Nanobody against a PqqD family protein: interface replacements, step by step

The target was a PqqD family protein from an Oscillospiraceae bacterium, possibly one domain of it. The binder was a nanobody. Nothing here was measured: the structures and the outcomes both came from a model that scored the predicted interface.

Target sequence: MMLPRSRHLSLKYKFVVREIDGTHVAVAVGKDNEKFNGMIKLNSSGFFIFNLLKNGDVDLDEIVSKLVEKYDVSAENATEVVNAFLDPFKKNNLLEE
Starting nanobody: QVQLQESGGGLVQAGGSLRLSCAVSGSSLSLVSMDWYRQAPGKQRELVASLTIGGSTNYADSVKGRFTITRDNAKNTVYLQMNSLKPEDTAVYYCHATRGYGRRPLSSIAYWGQGTQVTVSS

The two are predicted to dock like this:
């Protein structure tokens, strides 16, 4: 059995992000706000990952590598953090296939 | 899509009571923490009452003992019972829901209702 490579990850909708007193809040813009009407509140680590997804197609390994570099954590711990971040995004259909 | 619809606001004399309702669609109440906020003219929006997924409640000092937040999971509706109302309680009241994942989530998703006006006359 042959498994395909992991897909690149990207956001399904366009978001604008505002920083208010150290808190980052993302909202979908234009017509996408009609499809997703939530406000995504992000802590600093969440904002870092969110920006990688927002700025372009990335794969899981790239996000993990950037977390390891920025926060000096193990690849195993970074992978757990990324999966924990992605889970609510998958459940709310915020990721493009 | 999660949507919140407030109702039950209106004009009431000081000392009176109102019960606000927030009907939730697009999510089960078991998955969200629910809050009531209020905003008086010219003032910042302030938290009035909160209800966690686990059922814990918290109240602003200005409303403790007078306001009670509850939920009815079968109707997917959250309530704010407001007793002994004062003119200072006059505001637009907003229902607010937050869906977090895990104990220390990197993100949470918040939803706001459109608000319902409460006016307390002296």

Residues are numbered straight along each chain, not by an antibody scheme. In the modelled starting complex, CDR3 did most of the work. It ran beside the target's 39–43 stretch, with the backbones of L106, S108 and A110 hydrogen-bonded to those of target N43, K41 and M39. The L106 side chain sat among target S45, G46, V81 and F85. Y101 lay on target P88 and hydrogen-bonded to N92, I109 touched F36, G38 and N92, and Y111 covered N37 and G38. At the framework end, Q1 and V2 also met the target around N37.

Each step tested its replacements on the parent, meaning the best design so far.

Step 1. The replacement was S to W at position 107, in CDR3. The serine only grazed the target's I40, K41, L42, F85, P88 and F89. If this change was made, the model expected binding to go up by a large margin, so the variant became the parent. W107 now lay firmly against I40, L42, F85, P88 and F89, and its side chain hydrogen-bonded to the backbone of F85. The likely reason is that a large aromatic side chain suits this mostly greasy patch better than a small polar one.

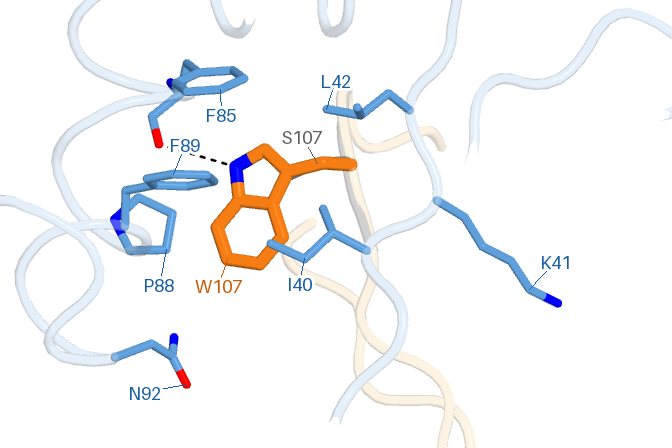
Close-up of S to W at position 107, old side chain gray, new one orange and target residues blue, including I40, L42, F85, P88 and F89. Dashes in these pictures mark polar contacts in a single prediction; the discussion ignores those that don't recur across predictions.

Step 2. The replacement was Y to L at position 111, near the end of CDR3, where the tyrosine covered target N37 and G38. Introducing it was predicted to decrease affinity for the target greatly, and the parent stayed as it was. The model could not place L111 reliably, so there are no new contacts to read. Leucine is greasy but has neither ring nor hydroxyl, and the loss of the aromatic ring probably mattered here.

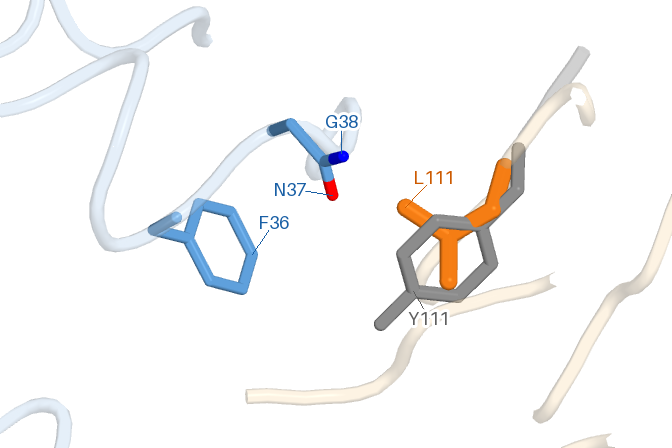
Close-up of Y to L at position 111, with target F36, N37 and G38.

Step 3. Two replacements went in together: V to Y at position 32, in CDR1, and W to V at position 107. V32 had no steady contact with the target, while W107 held the patch described in step 1. The double variant was predicted to gain affinity, and it became the new parent. Y32 still made no steady contact. V107 kept L42, F85, P88 and F89 but gave up I40 and the hydrogen bond to F85. The patch seems to accept a compact greasy side chain as well as a large one, though the pair can't be separated.

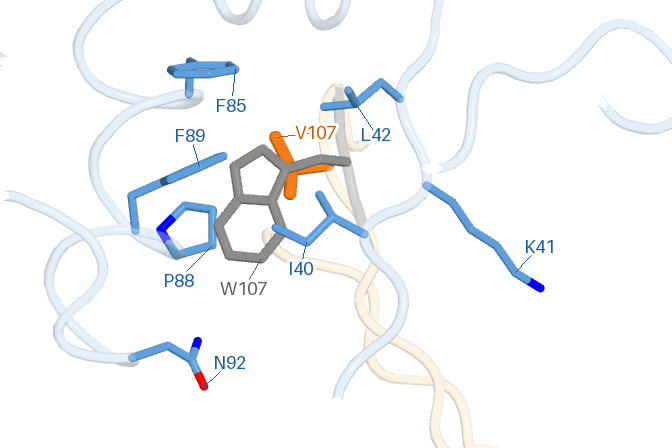
Close-up of W to V at position 107, with target residues including L42, F85, P88 and F89.

Step 4. The replacements were I to W at position 109 and A to L at position 110. I109 touched target F36 and G38, and A110 paired with M39 through its backbone. By the model's reckoning, this was a far weaker binder than the parent, which was kept. W109 reached F36, I40, P88, F89, N92 and L94, and L110 kept its backbone pairing while adding M39 and K41. Meanwhile Y101 lost its hydrogen bond to N92. More contact didn't mean better binding, perhaps because the added bulk disturbed neighboring residues.

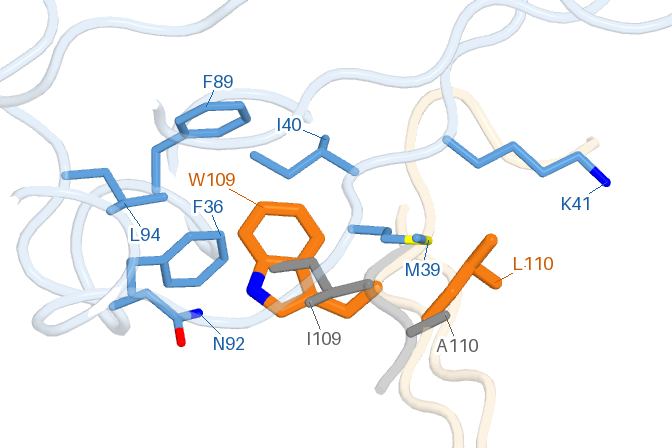
Close-up of I to W at position 109 and A to L at position 110, with target residues including F36, M39, I40 and K41.

Step 5. The replacements were L to K at position 31, in CDR1, and R to N at position 104, in CDR3. Neither original residue had a steady contact with the target. Carrying both, the modelled complex appeared less stable than the parent, which therefore stayed. K31 still touched nothing steadily. N104 settled on target A84, and its side chain hydrogen-bonded to that residue's backbone. L106 gained S45 and G46 but lost A84. These contacts don't explain the drop.

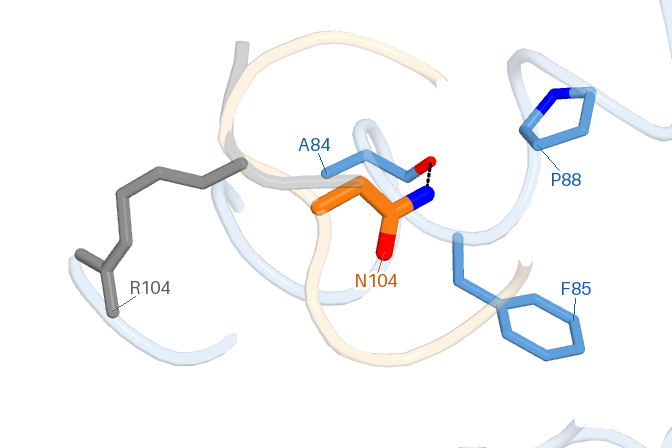
Close-up of R to N at position 104, the old binder laid onto the new pose, with target A84, F85 and P88.

Step 6. Three CDR3 replacements came together: P to N at position 105, V to Q at 107 and Y to N at 111. P105 barely met target N43, V107 sat on L42, F85, P88 and F89, and Y111 covered N37 and G38. In this binder, the set was predicted to reduce binding severely, and the parent was unchanged. None of the three new side chains could be placed reliably. Putting polar glutamine in a greasy patch and removing the ring at 111 are both plausible causes, but the step doesn't separate them.

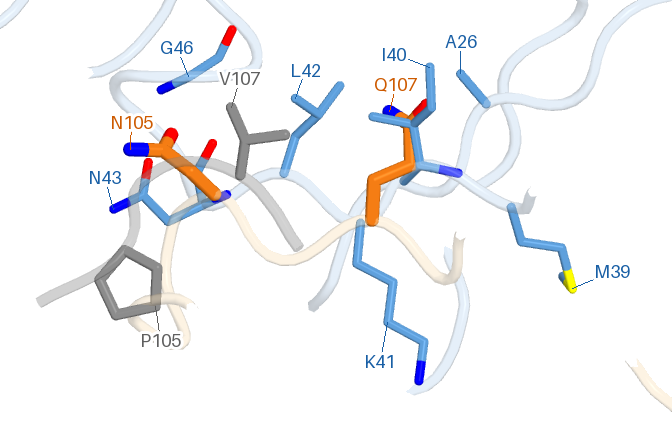
Close-up of V to Q at position 107 and P to N at position 105, the variant laid onto the earlier design's pose, with target residues including L42 and N43.

Step 7. The replacements were L to F at position 106, I to T at 109 and Y to P at 111. L106 paired with target N43 through its backbone and packed against N43, V81, A84 and F85. I109 held F36 and G38, and Y111 held N37 and G38. With these changes, the model expected binding to go down steeply, and the parent was retained. It gave no trustworthy placement for any of the three. The set removed greasy bulk at 109 and the ring at 111, which may have contributed.

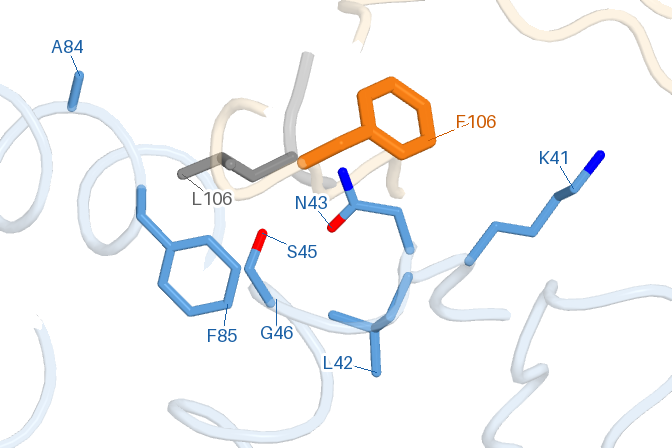
Close-up of L to F at position 106, with target residues including N43, A84 and F85.

Step 8. The replacements were Y to T at position 101 and L to F at position 106. Y101 lay on target P88 and K91 and hydrogen-bonded to N92, while L106 filled the pocket formed by N43, V81, A84 and F85. Introducing the pair was predicted to decrease affinity greatly, so the parent remained. T101 had no steady contact. F106 kept its backbone pairing, but its side chain kept only V81. Threonine is probably too small to replace the tyrosine, and phenylalanine appears to fit the leucine's pocket poorly.

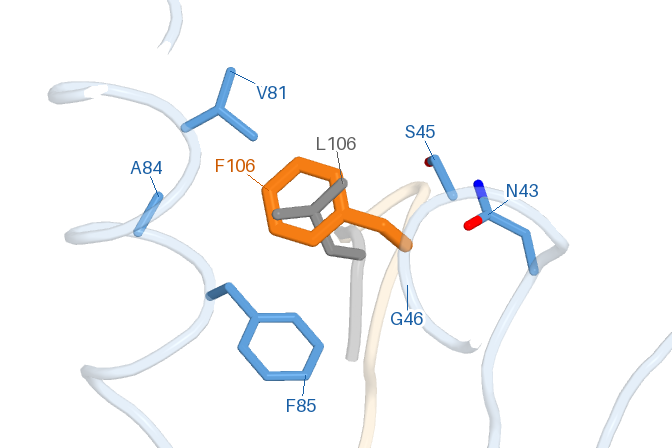
Close-up of L to F at position 106, with target residues including N43, V81, A84 and F85.

Step 9. The replacements were Y to E at position 101 and L to I at position 106, at the same two sites and with the same starting contacts. The variant was predicted to lose a great deal of affinity, and the parent carried on. E101 made no steady contact, even with K91 nearby. I106 kept the backbone pairing, N43, V81 and F85, but lost A84. With most of the 106 contacts intact, the missing ring at 101 is the more obvious suspect, though not a proven one.

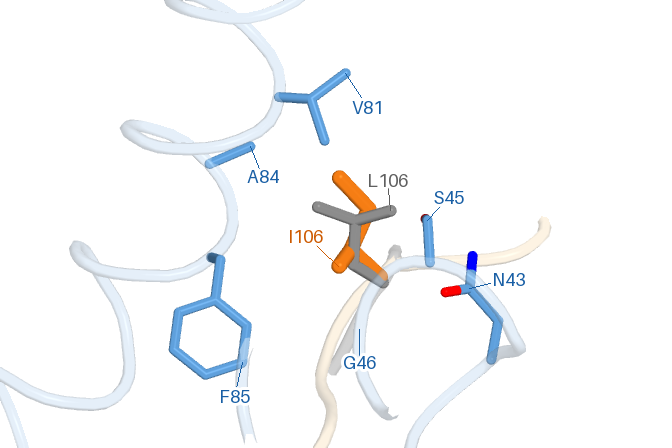
Close-up of L to I at position 106, with target residues including N43, V81, A84 and F85.

Step 10. The replacements were Y to F at position 101, L to M at 106 and I to V at 109. The tyrosine held target P88, K91 and N92, the leucine its pocket, and the isoleucine F36 and G38. By the model's reckoning, this was a far weaker binder than the parent, which stayed in place. M106 kept every leucine contact and added G46, and V109 matched the isoleucine. F101 kept P88 but lost K91 and the hydrogen bond to N92. Phenylalanine has no hydroxyl, so that lost bond may be part of the cost.

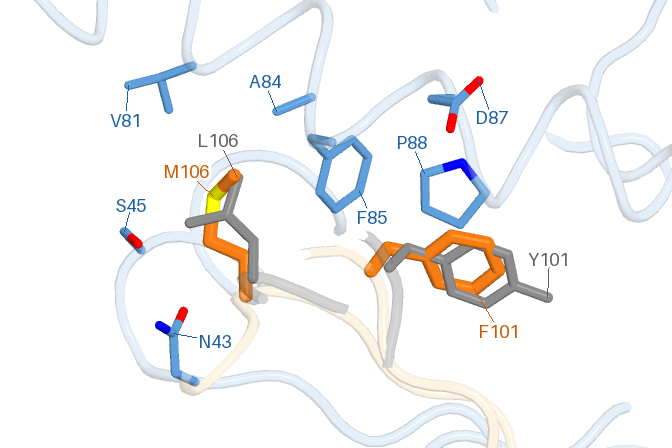
Close-up of L to M at position 106 and Y to F at position 101, with target residues including V81, A84, F85 and P88.

Step 11. The replacements were P to S at position 105, L to Y at 106 and V to K at 107. P105 grazed target N43, L106 filled its pocket, and V107 sat on L42, F85, P88 and F89. Carrying all three, the modelled complex appeared far less stable than the parent, which was not replaced. None of the new residues was placed reliably. A charged lysine is a poor match for the greasy patch at 107, but the other two changes may share the blame.

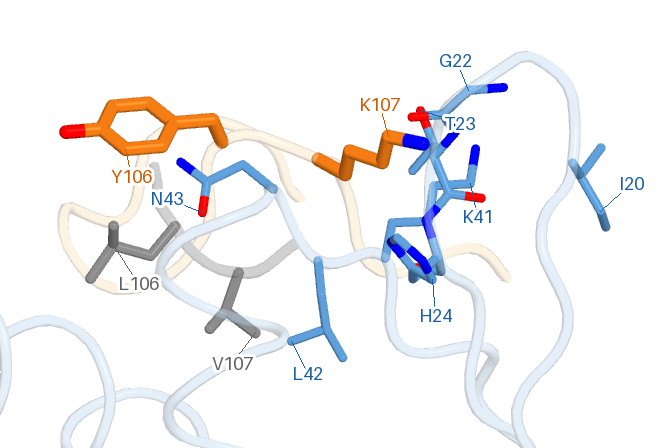
Close-up of L to Y at position 106 and V to K at position 107, the variant laid onto the earlier design's pose, with target residues including K41, L42 and N43.

Step 12. The replacements were I to V at position 109, A to V at 110 and Y to T at 111. I109 touched target F36 and G38, A110 paired with the backbone of M39, and Y111 covered N37 and G38. In this binder, the trio was predicted to reduce binding severely, and the parent held. The whole pose shifted. V109 found F36, I40, P88, N92 and L94, and V110 kept its pairing, but T111 only brushed the target and Q1 and V2 lost contacts around N37. The loss of the aromatic ring at 111 may have loosened that end.

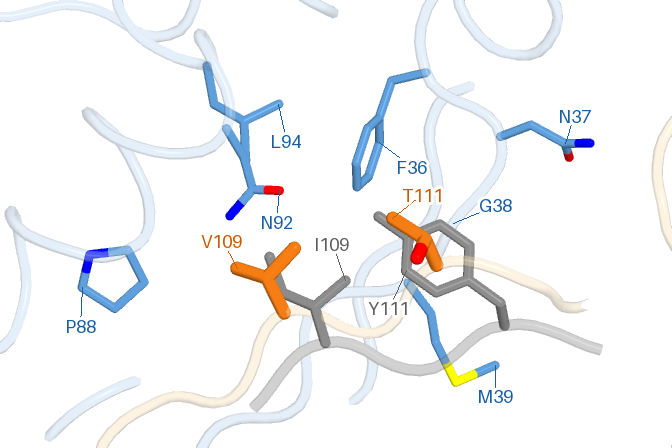
Close-up of I to V at position 109 and Y to T at position 111, with target residues including F36, N37, G38 and N92.

Step 13. The single replacement was S to I at position 108, where the serine paired with target K41, backbone to backbone. If it was made, the model expected binding to go down, and the parent was kept. I108 preserved the pairing and laid its side chain on K41. Elsewhere, Q1 lost its contacts with E34 and N37, and I109 lost G38. A greasy side chain probably gains little from a charged lysine.

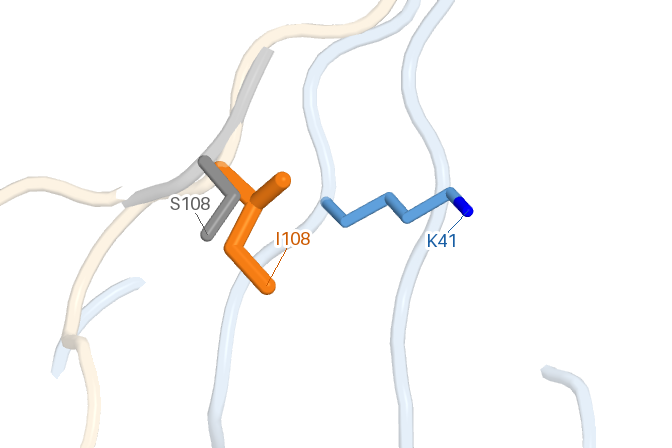
Close-up of S to I at position 108, with target K41.

Step 14. The replacements were I to T at position 53, in CDR2, and T to E at 98 and G to A at 100, both in CDR3. None of the originals had a steady contact with the target. Introducing the three was predicted to increase affinity, and the variant became the parent. E98 formed a salt bridge with target K41, while T53 and A100 still touched nothing steadily. P105 gained a backbone hydrogen bond to N43, and L106 added S45 and G46. Opposite charges at 98 and K41 offer a sensible reason, but the step doesn't isolate that change.

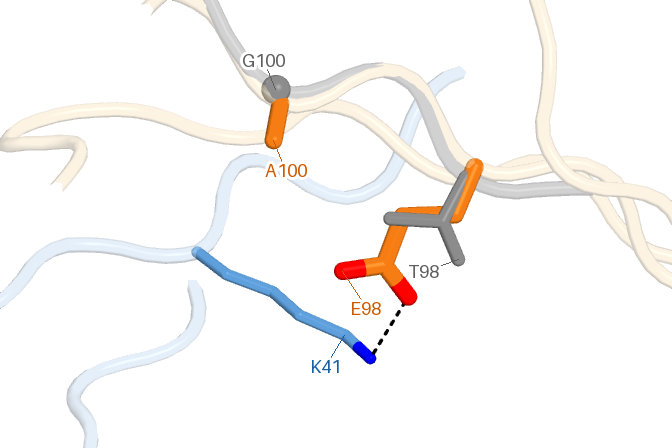
Close-up of T to E at position 98 and G to A at position 100, with target K41.

Step 15. The single replacement was Y to R at position 101, where the tyrosine lay on target P88 and hydrogen-bonded to N92. The variant was predicted to lose a great deal of affinity, leaving the parent as it was. R101 had no steady contact, and L106 lost A84. Arginine is long and polar but has no aromatic ring, so it probably can't stand in for tyrosine against P88.

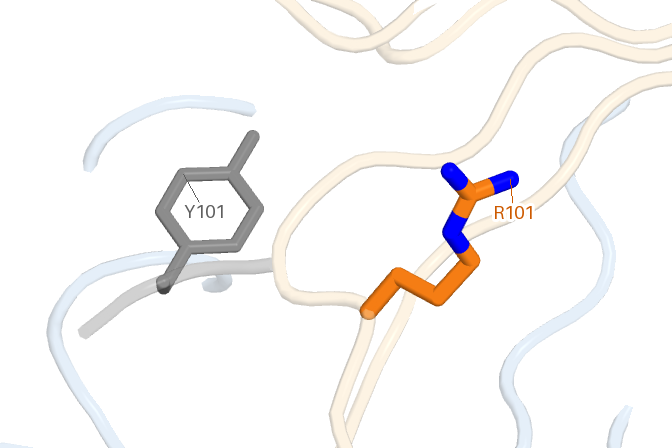
Close-up of Y to R at position 101, the old binder laid onto the new pose, with no target residue close enough to be drawn.

Step 16. The replacements were H to Q at position 96, Y to T at 101 and L to W at 106. H96 barely met target K41, Y101 held P88 and N92, and L106 held S45, G46, V81, A84 and F85. By the model's reckoning, this was a far weaker binder than the parent, which was retained. Q96 still only grazed K41, and T101 lost the tyrosine's contacts. W106 reached further, to I49 and L67, but lost A84. Step 15 makes the loss of Y101 a likely contributor.

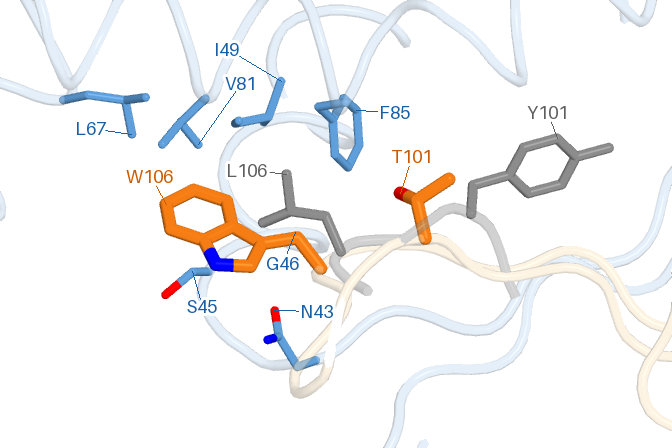
Close-up of L to W at position 106 and Y to T at position 101, with target residues including S45, G46, I49, L67 and V81.

Step 17. The single replacement was R to G at position 99, where the arginine sat close to target K91, positive beside positive. Carrying it, the modelled complex appeared far less stable than the parent, which stayed. G99 touched nothing steadily. Q1 lost hydrogen bonds to E34 and N37, and L106 lost A84. Removing a like charge might have been expected to help, so the local contacts don't explain this result.

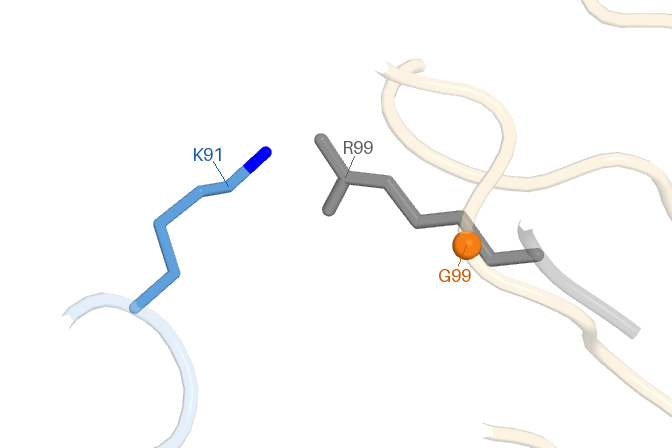
Close-up of R to G at position 99, with target K91.

Step 18. The replacements were H to Y at position 96, R to E at 99 and S to R at 108. H96 grazed target K41, R99 sat near K91, and S108 paired with K41 through its backbone. In this binder, the set was predicted to reduce binding, and the parent was not replaced. Y96 hydrogen-bonded to K41, and E99 formed a salt bridge with K91 and a hydrogen bond to N92. R108 kept the pairing but brought a second positive charge up to K41, which may have offset those gains.

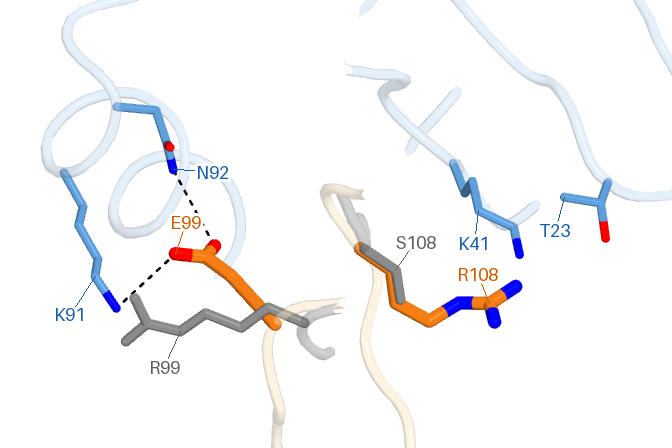
Close-up of S to R at position 108 and R to E at position 99, with target T23, K41, K91 and N92.

The best design overall was therefore the one from step 14. It differs from the start by Y32, T53, E98, A100 and V107, and its predicted binding is far better.

Final nanobody: QVQLQESGGGLVQAGGSLRLSCAVSGSSLSLYSMDWYRQAPGKQRELVASLTTGGSTNYADSVKGRFTITRDNAKNTVYLQMNSLKPEDTAVYYCHAERAYGRRPLVSIAYWGQGTQVTVSS

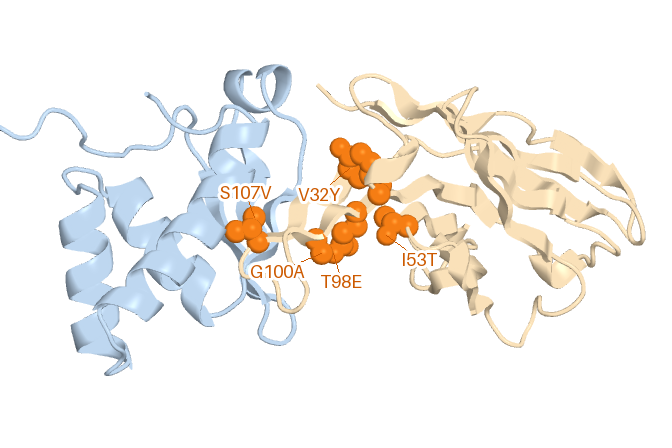
The whole final complex, target pale blue and binder pale orange, with the side chains that differ from the start shown as orange spheres.

What this target wants from a binder, as far as the predictions go, is a CDR3 that pairs with its 39–43 stretch and places the right side chain at each point along it. Position 107 faces L42, F85, P88 and F89 and favors a greasy residue: tryptophan clearly beat serine, and valine did well alongside Y32. The sets with glutamine or lysine there fared badly. Position 101 favors tyrosine, for P88 and N92. Arginine alone failed, and every set that changed this residue failed too, even the one with phenylalanine. Position 111 also favors tyrosine, over N37 and G38, since leucine alone was heavily penalized.

Leucine at 106 and isoleucine at 109 look worth keeping, but more tentatively, because their substitutes were only tried in company. Near K41, a negative residue at 98 is promising, while 108 is best left as a small serine, not a greasy or positive residue. R99 should stay, although the contacts don't say why. Above all, the predictions advise against trading a well-fitted side chain for one that merely touches more of the target.